# Reading a minibinder's interface with cytochrome c oxidase assembly factor 6

A tryptophan stands at one end of this site, its broad ring meeting the binder's tail. It belongs to the target, the cytochrome c oxidase assembly factor 6 homolog from Bursaphelenchus.

Target sequence: MSSEVPETSLKTNRKECYRARDEYLNCMDENEGDEKKCRALMVQFKSKCPASWVPHFIRKHEFGKYKNKLVEEGVLSADEKYMGTKKV

Starting binder, 66 residues: SEESFEKAEKKLFDEIQPDLSPEERKVVKEYIKNVRKKYPGSPPKKAEVIVWKAYFDFVEKYIFKD

Structure prediction before any mutation:
């Protein structure tokens, strides 16, 4: 009769997940990607967010930095950095 | 170009494949196919940006929703 409630389903508070995400990502940016210095924050990030969201947020953050790099290198214009988001 | 988009899409799906179900990958692939039609002749690095931006827009709206 009883079934186990999935640990990750409704325990995640959106505000806490986003706060932990930002703390981790800011730490990584401030420390030039040194994971050792940010390990405790990665643990918090993984504990507060659904598991599939963690790699998603990391990829999105790195993509934003990659776009900025392409603009700095003259590969993209500033307007092209927002392709797909600036329309309507 | 078509070649630029094919290369960008392969790189994208090689990276994100473990995080999506087969059904989710199919739906994402179809969405990206429709978006890339708006940017014919894109050079390689612009095609990468277009493909990844489309992926993020889609998954945040339809897959990684609250």
């Amino acid at each position: 009769m009883s079934s186990e409630v999935p640990e990750t389903s409704l325990k995640t508070n959106r505000k806490e997940c986003y706060r932990a995400r930002d703390e981790y990502l800011n730490c990584m940016d401030e420390n030039e990607g040194d994971e050792k210095k940010c390990r405790a924050l990665m643990v918090q990030f993984k504990s507060k967010c659904p598991a599939s969201w963690v790699p998603h947020f990391i990829r999105k953050h790195e993509f934003g930095k990659y776009k900025n790099k392409l603009v700095e290198e003259g590969v993209l214009s500033a307007d092209e950095k927002y392709m797909g988001t600036k329309k309507v | 170009s078509e070649e630029s988009f094919e290369k960008a899409e392969k790189k994208l799906f090689d990276e994100i494949q473990p995080d999506l179900s087969p059904e989710e990958r199919k739906v994402v692939k179809e969405y990206i196919k429709n978006v890339r039609k708006k940017y014919p002749g894109s050079p390689p690095k612009k095609a990468e940006v277009i493909v990844w931006k489309a992926y993020f827009d889609f998954v945040e709206k339809y897959i990684f929703k609250d």

Beyond that residue, Trp53, the target presents His56, Arg59, Lys60 and Phe63 along a helix, then a stretch including Leu76, Glu80 and Met83. The binder lays its third helix across them.

Structures and outcomes here are computed rather than measured, each effect coming from a comparison of modelled interfaces. Every swap is in the binder, and each mutant is compared with the parent sequence, the best design up to that point.

## Along the third helix

What happens with Lys10→Arg in the first helix and Glu48→Ala in the third?

Prediction: binding is about the same, and the parent sequence stays. Position 10 makes no lasting contact with either side chain. Alanine gives up Glu48's hydrogen bond to target Tyr66, so that bond appears dispensable.

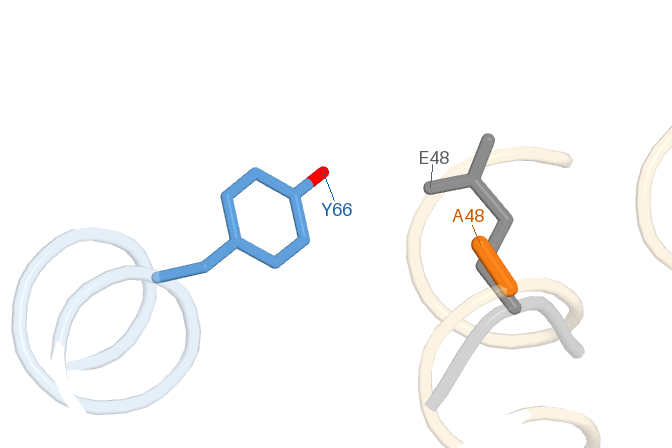
Glu48→Ala beside target Tyr66, with the old side chain gray, the new one orange and target residues blue. Each close-up shows one of several predicted models, with close polar atoms joined by dashes; the text follows the consensus of the predictions, so the two can differ.

What does Lys46→Met do, near the start of the third helix?

Prediction: binding hardly changes, and the swap is set aside. Lysine rests against target Leu76 and Glu80 and forms a salt bridge with the latter. Methionine touches both without the charge, suggesting that a long neutral chain serves equally well.

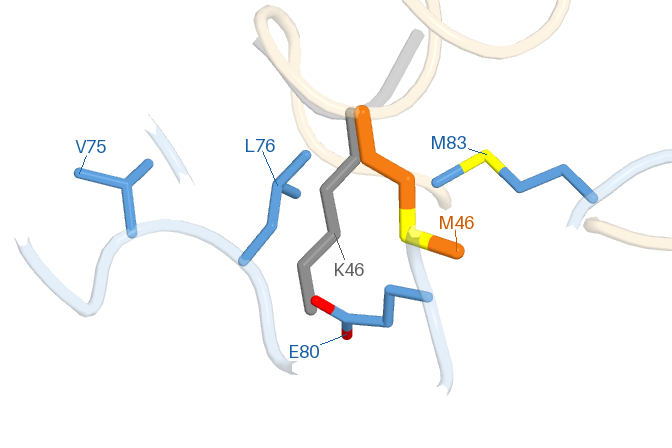
Lys46→Met with target Leu76, Glu80 and Met83.

How about Asp19→Asn, Lys46→Gly and Phe56→Trp together?

Prediction: binding is much weaker. In the parent sequence, Asp19 of the first helix pairs with target Arg59, and Phe56 of the third nestles among target His56, Arg59, Lys60 and Phe63. The mutant removes two salt-bridging charges and enlarges that ring. It cannot be placed reliably on the target, and no single swap can be blamed.

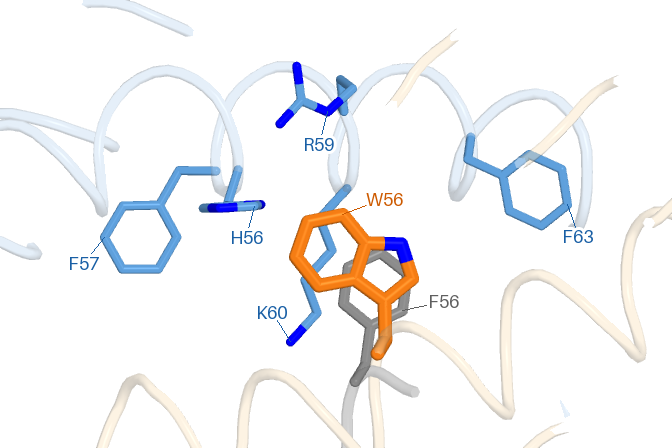
Phe56→Trp among target His56, Arg59, Lys60 and Phe63.

## The chain ends and the central face

What follows from Glu3→Ser and Asp66→Gln, at opposite ends of the binder?

Prediction: this mutant binds more strongly and becomes the parent sequence. Position 3 stays clear of the target. At the tail, Asp66 leans on target Trp53, whereas the longer, neutral glutamine hydrogen-bonds to target Tyr18. Binder Val59 also meets target His56. The tail is the likelier source of the gain, though neither swap is tried alone.

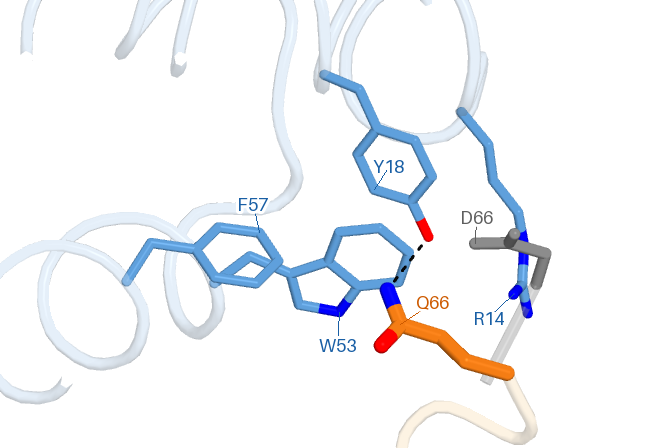
Asp66→Gln near target Arg14, Tyr18 and Trp53, with the old binder laid onto the new pose.

Where do Asp19→Pro, Val49→Lys and Phe56→Tyr lead?

Prediction: to far weaker binding, with no dependable bound structure. Proline removes a charged partner of target Arg59, and tyrosine adds a hydroxyl to the central ring. Val49, in the third helix, had touched target Phe63, Lys67 and Met83, a largely greasy, partly positive setting that plausibly suits lysine poorly.

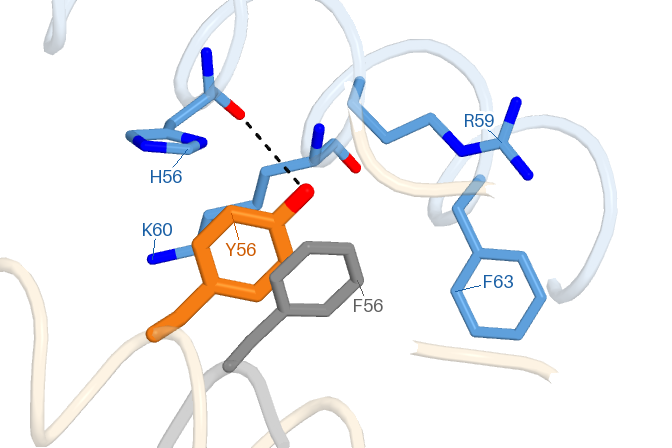
Phe56→Tyr with target His56, Arg59, Lys60 and Phe63.

What of Ile32→Leu in the second helix, with Glu48→Pro and Trp52→Glu in the third?

Prediction: binding weakens sharply. Position 32 remains off the interface, and proline, which tends to disrupt helices, loses the bond to target Tyr66. Trp52 had covered target Arg59 and Phe63; glutamate forms a salt bridge to the arginine and still touches the ring. The binder shifts, however, and its Asp19 and Lys46 lose their salt bridges.

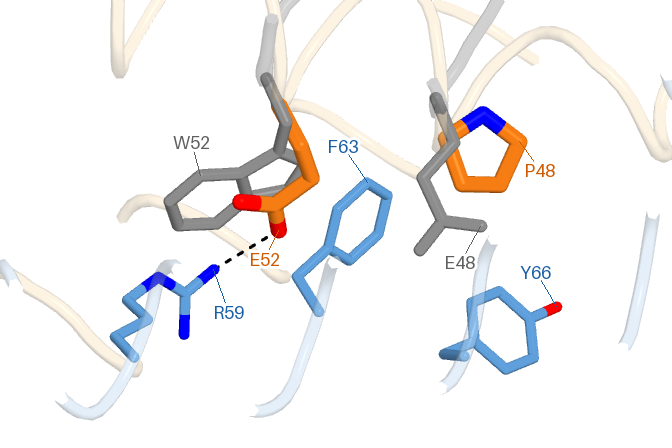
Trp52→Glu and Glu48→Pro near target Arg59, Phe63 and Tyr66.

How does binding respond to Ile16→Leu in the first helix and Phe64→Leu in the tail?

Prediction: it is weaker, so neither swap is kept. Leu16 still meets target Arg59, and Leu64 still meets target Trp53 and His56. Binder Glu15 loses its salt bridge to Arg59, which may matter, but such similar contacts explain little.

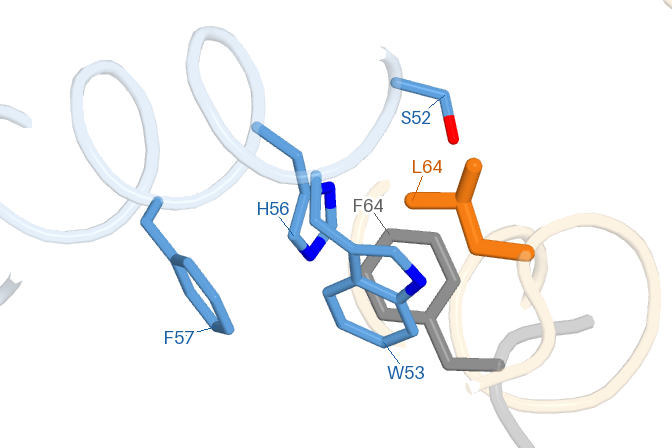
Phe64→Leu beside target Ser52, Trp53 and His56.

And Trp52→Glu by itself?

Prediction: much weaker binding, and the model finds no convincing placement. This swap alone is therefore enough for a large loss. Tryptophan's flat ring can lie against both target Arg59 and Phe63, and a small acid apparently cannot replace that surface, even with a positive charge nearby.

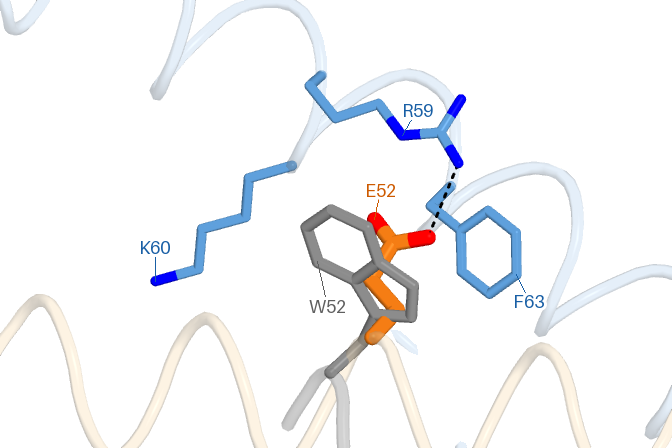
Trp52→Glu facing target Arg59, Lys60 and Phe63.

## The tail and the far end of the third helix

What is the effect of Lys65→His in the tail?

Prediction: binding is essentially unchanged, and the parent sequence stands. Both side chains only graze target Arg14, so there seems little to gain or lose between them.

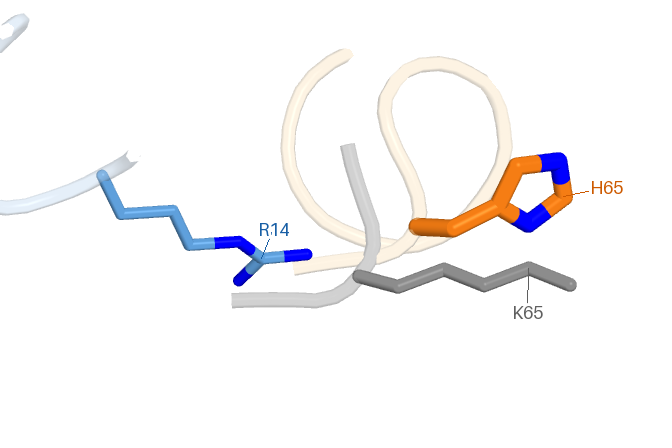
Lys65→His near target Arg14.

What comes of Lys53→Tyr, Tyr55→Ser and Val59→Thr, all in the third helix?

Prediction: the mutant binds more weakly. Tyrosine keeps lysine's contacts with target Phe63 and Met83 but exchanges Thr85 for Lys67. Serine loses a faint touch on target His56, while threonine stays against it. The binder moves and its Glu15 and Ile16 no longer pack against target Arg59, a possible cost.

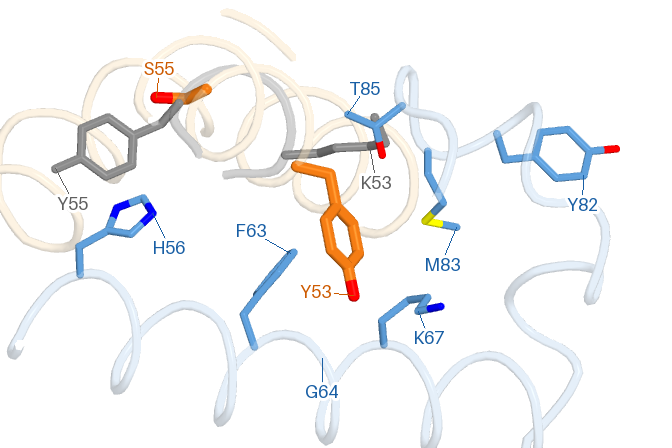
Lys53→Tyr and Tyr55→Ser with target His56, Phe63, Lys67, Met83 and Thr85.

Suppose we combine Glu48→Gln, Phe56→Tyr and Phe64→Tyr?

Prediction: binding drops a long way. Gln48 preserves the hydrogen bond to target Tyr66, and Tyr64 stays on target Trp53 and His56. Tyr56 loses target Lys60, and binder Glu15 and Ile16 leave target Arg59. The added hydroxyls may fit poorly, though their effects are not separated.

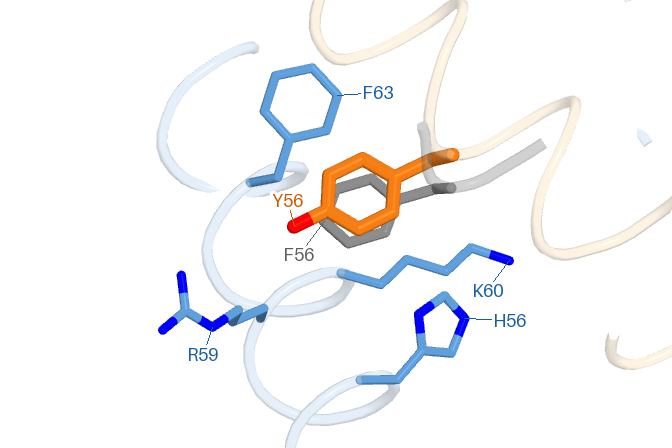
Phe56→Tyr amid target His56, Arg59, Lys60 and Phe63.

What does Lys65→Pro bring?

Prediction: stronger binding, making this the new parent sequence. Proline brushes target Trp53 as well as Arg14. Binder Gln66 settles against Trp53 and Asp19 reaches target Pro55, while Val59 leaves target His56. Since histidine here made no difference, proline's restraint of the backbone is a likelier explanation than removal of the charge.

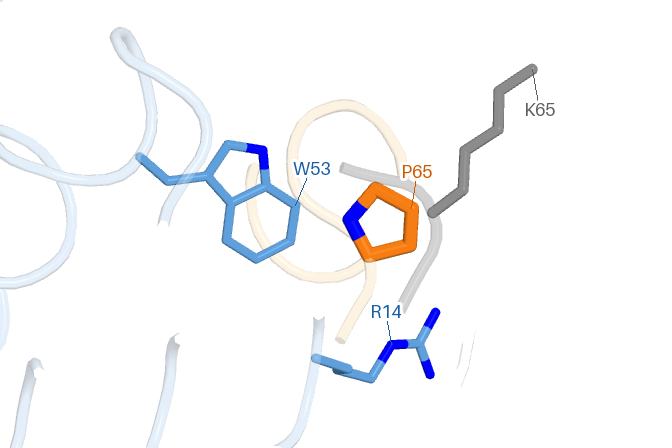
Lys65→Pro beside target Arg14 and Trp53.

## The binder's phenylalanines and their neighbors

How do Phe56→Met, Phe64→Gln and Gln66→Met fare?

Prediction: binding is far weaker. Met56 retains target Lys60 and Phe63 but loses His56 and Arg59. Positions 64 and 66 both leave target Trp53 and merely skim Tyr18, and the backbone hydrogen bond from 66 to target Arg14 disappears. New bonds to target His56 evidently do not compensate.

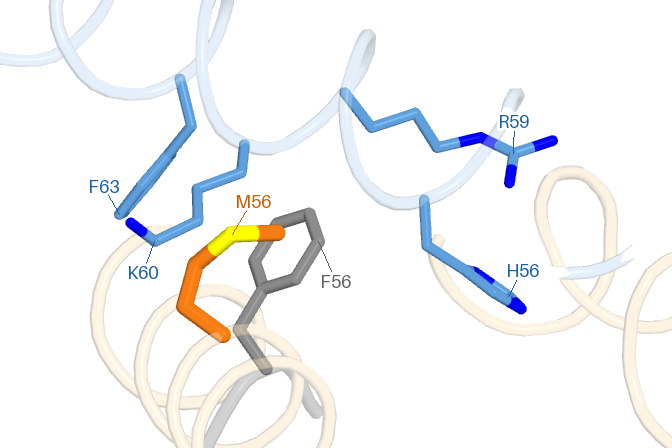
Phe56→Met with target His56, Arg59, Lys60 and Phe63.

What about Phe56→Ile alone?

Prediction: binding weakens. Like methionine, isoleucine touches target Lys60 and Phe63 while missing His56 and Arg59, and binder Gln66 slips off target Trp53. Being hydrophobic is apparently not enough at this position.

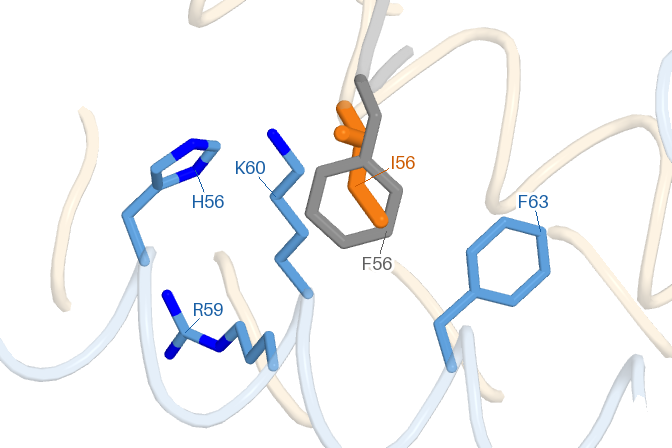
Phe56→Ile among target His56, Arg59, Lys60 and Phe63.

What happens when Lys46→Tyr joins Phe64→Lys?

Prediction: this pair gives weaker binding. Tyrosine trades target Glu80 for Leu76 and Met83. Lys64 keeps target His56 but loses Ser52 and Trp53. Because methionine at 46 did without the salt bridge, suspicion falls more on the tail, though neither swap is isolated.

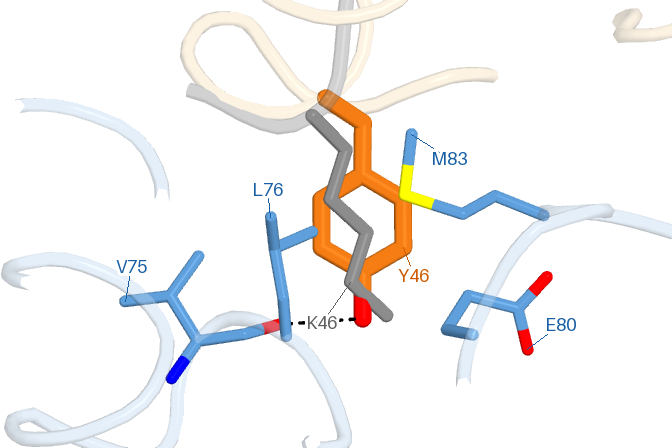
Lys46→Tyr near target Leu76, Glu80 and Met83.

What results from Lys53→Asn, Phe56→Asn and Phe64→Leu?

Prediction: binding is stronger, and all three swaps are carried forward. Where Lys53 lay against target Phe63 and Met83, asparagine hydrogen-bonds to target Lys67 and the backbone of Lys81 and Met83, and touches Gly84 and Thr85. Its short amide, both donor and acceptor, seems suited to this exposed backbone. Asn56 holds target His56 and Lys60 but releases Arg59 and Phe63, and Leu64 keeps phenylalanine's partners. The new bonds may outweigh the lost ring, but the credit belongs to the combination.

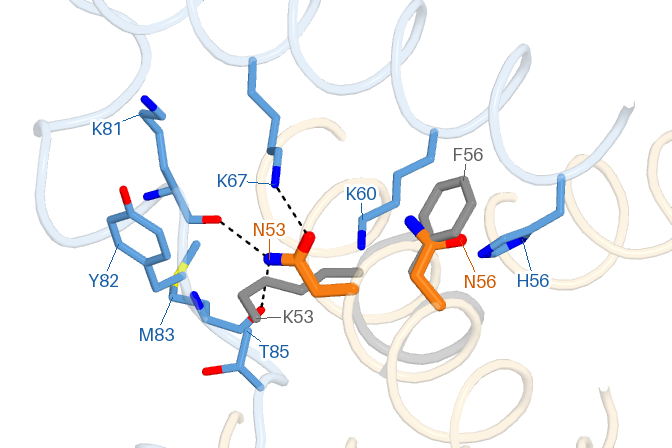
Lys53→Asn and Phe56→Asn with target His56, Lys60, Lys67, Lys81 and Met83.

## The whole interface

That last mutant is the best overall, with a confidently modelled interface and predicted binding far stronger than at the start. It carries Glu3→Ser, Lys53→Asn, Phe56→Asn, Phe64→Leu, Lys65→Pro and Asp66→Gln.

Final sequence: SESSFEKAEKKLFDEIQPDLSPEERKVVKEYIKNVRKKYPGSPPKKAEVIVWNAYNDFVEKYILPQ

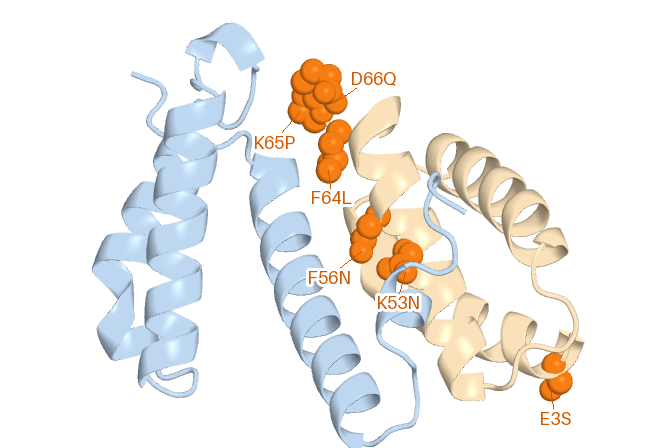
The final complex, target pale blue and binder pale orange, with side chains that differ from the start as orange spheres.

The predictions favor a broad aromatic at binder position 52, against target Arg59 and Phe63, with binder Glu15, Ile16 and Asp19 gathered around that arginine. They favor a tail with leucine or phenylalanine at 64 and proline at 65 beside target Trp53, ending in glutamine. At 53 they favor a small amide that can bond to the target's backbone. Position 56 takes phenylalanine, or asparagine in the company of Asn53 and Leu64.

The binder's charge at 46 and hydrogen bond at 48 look negotiable. The clearest things to avoid are glutamate at 52 and isoleucine at 56. Larger rings at 56, lysine at 49, proline at 48 and polar side chains at 64 also accompany weaker predicted binding, though only alongside other swaps.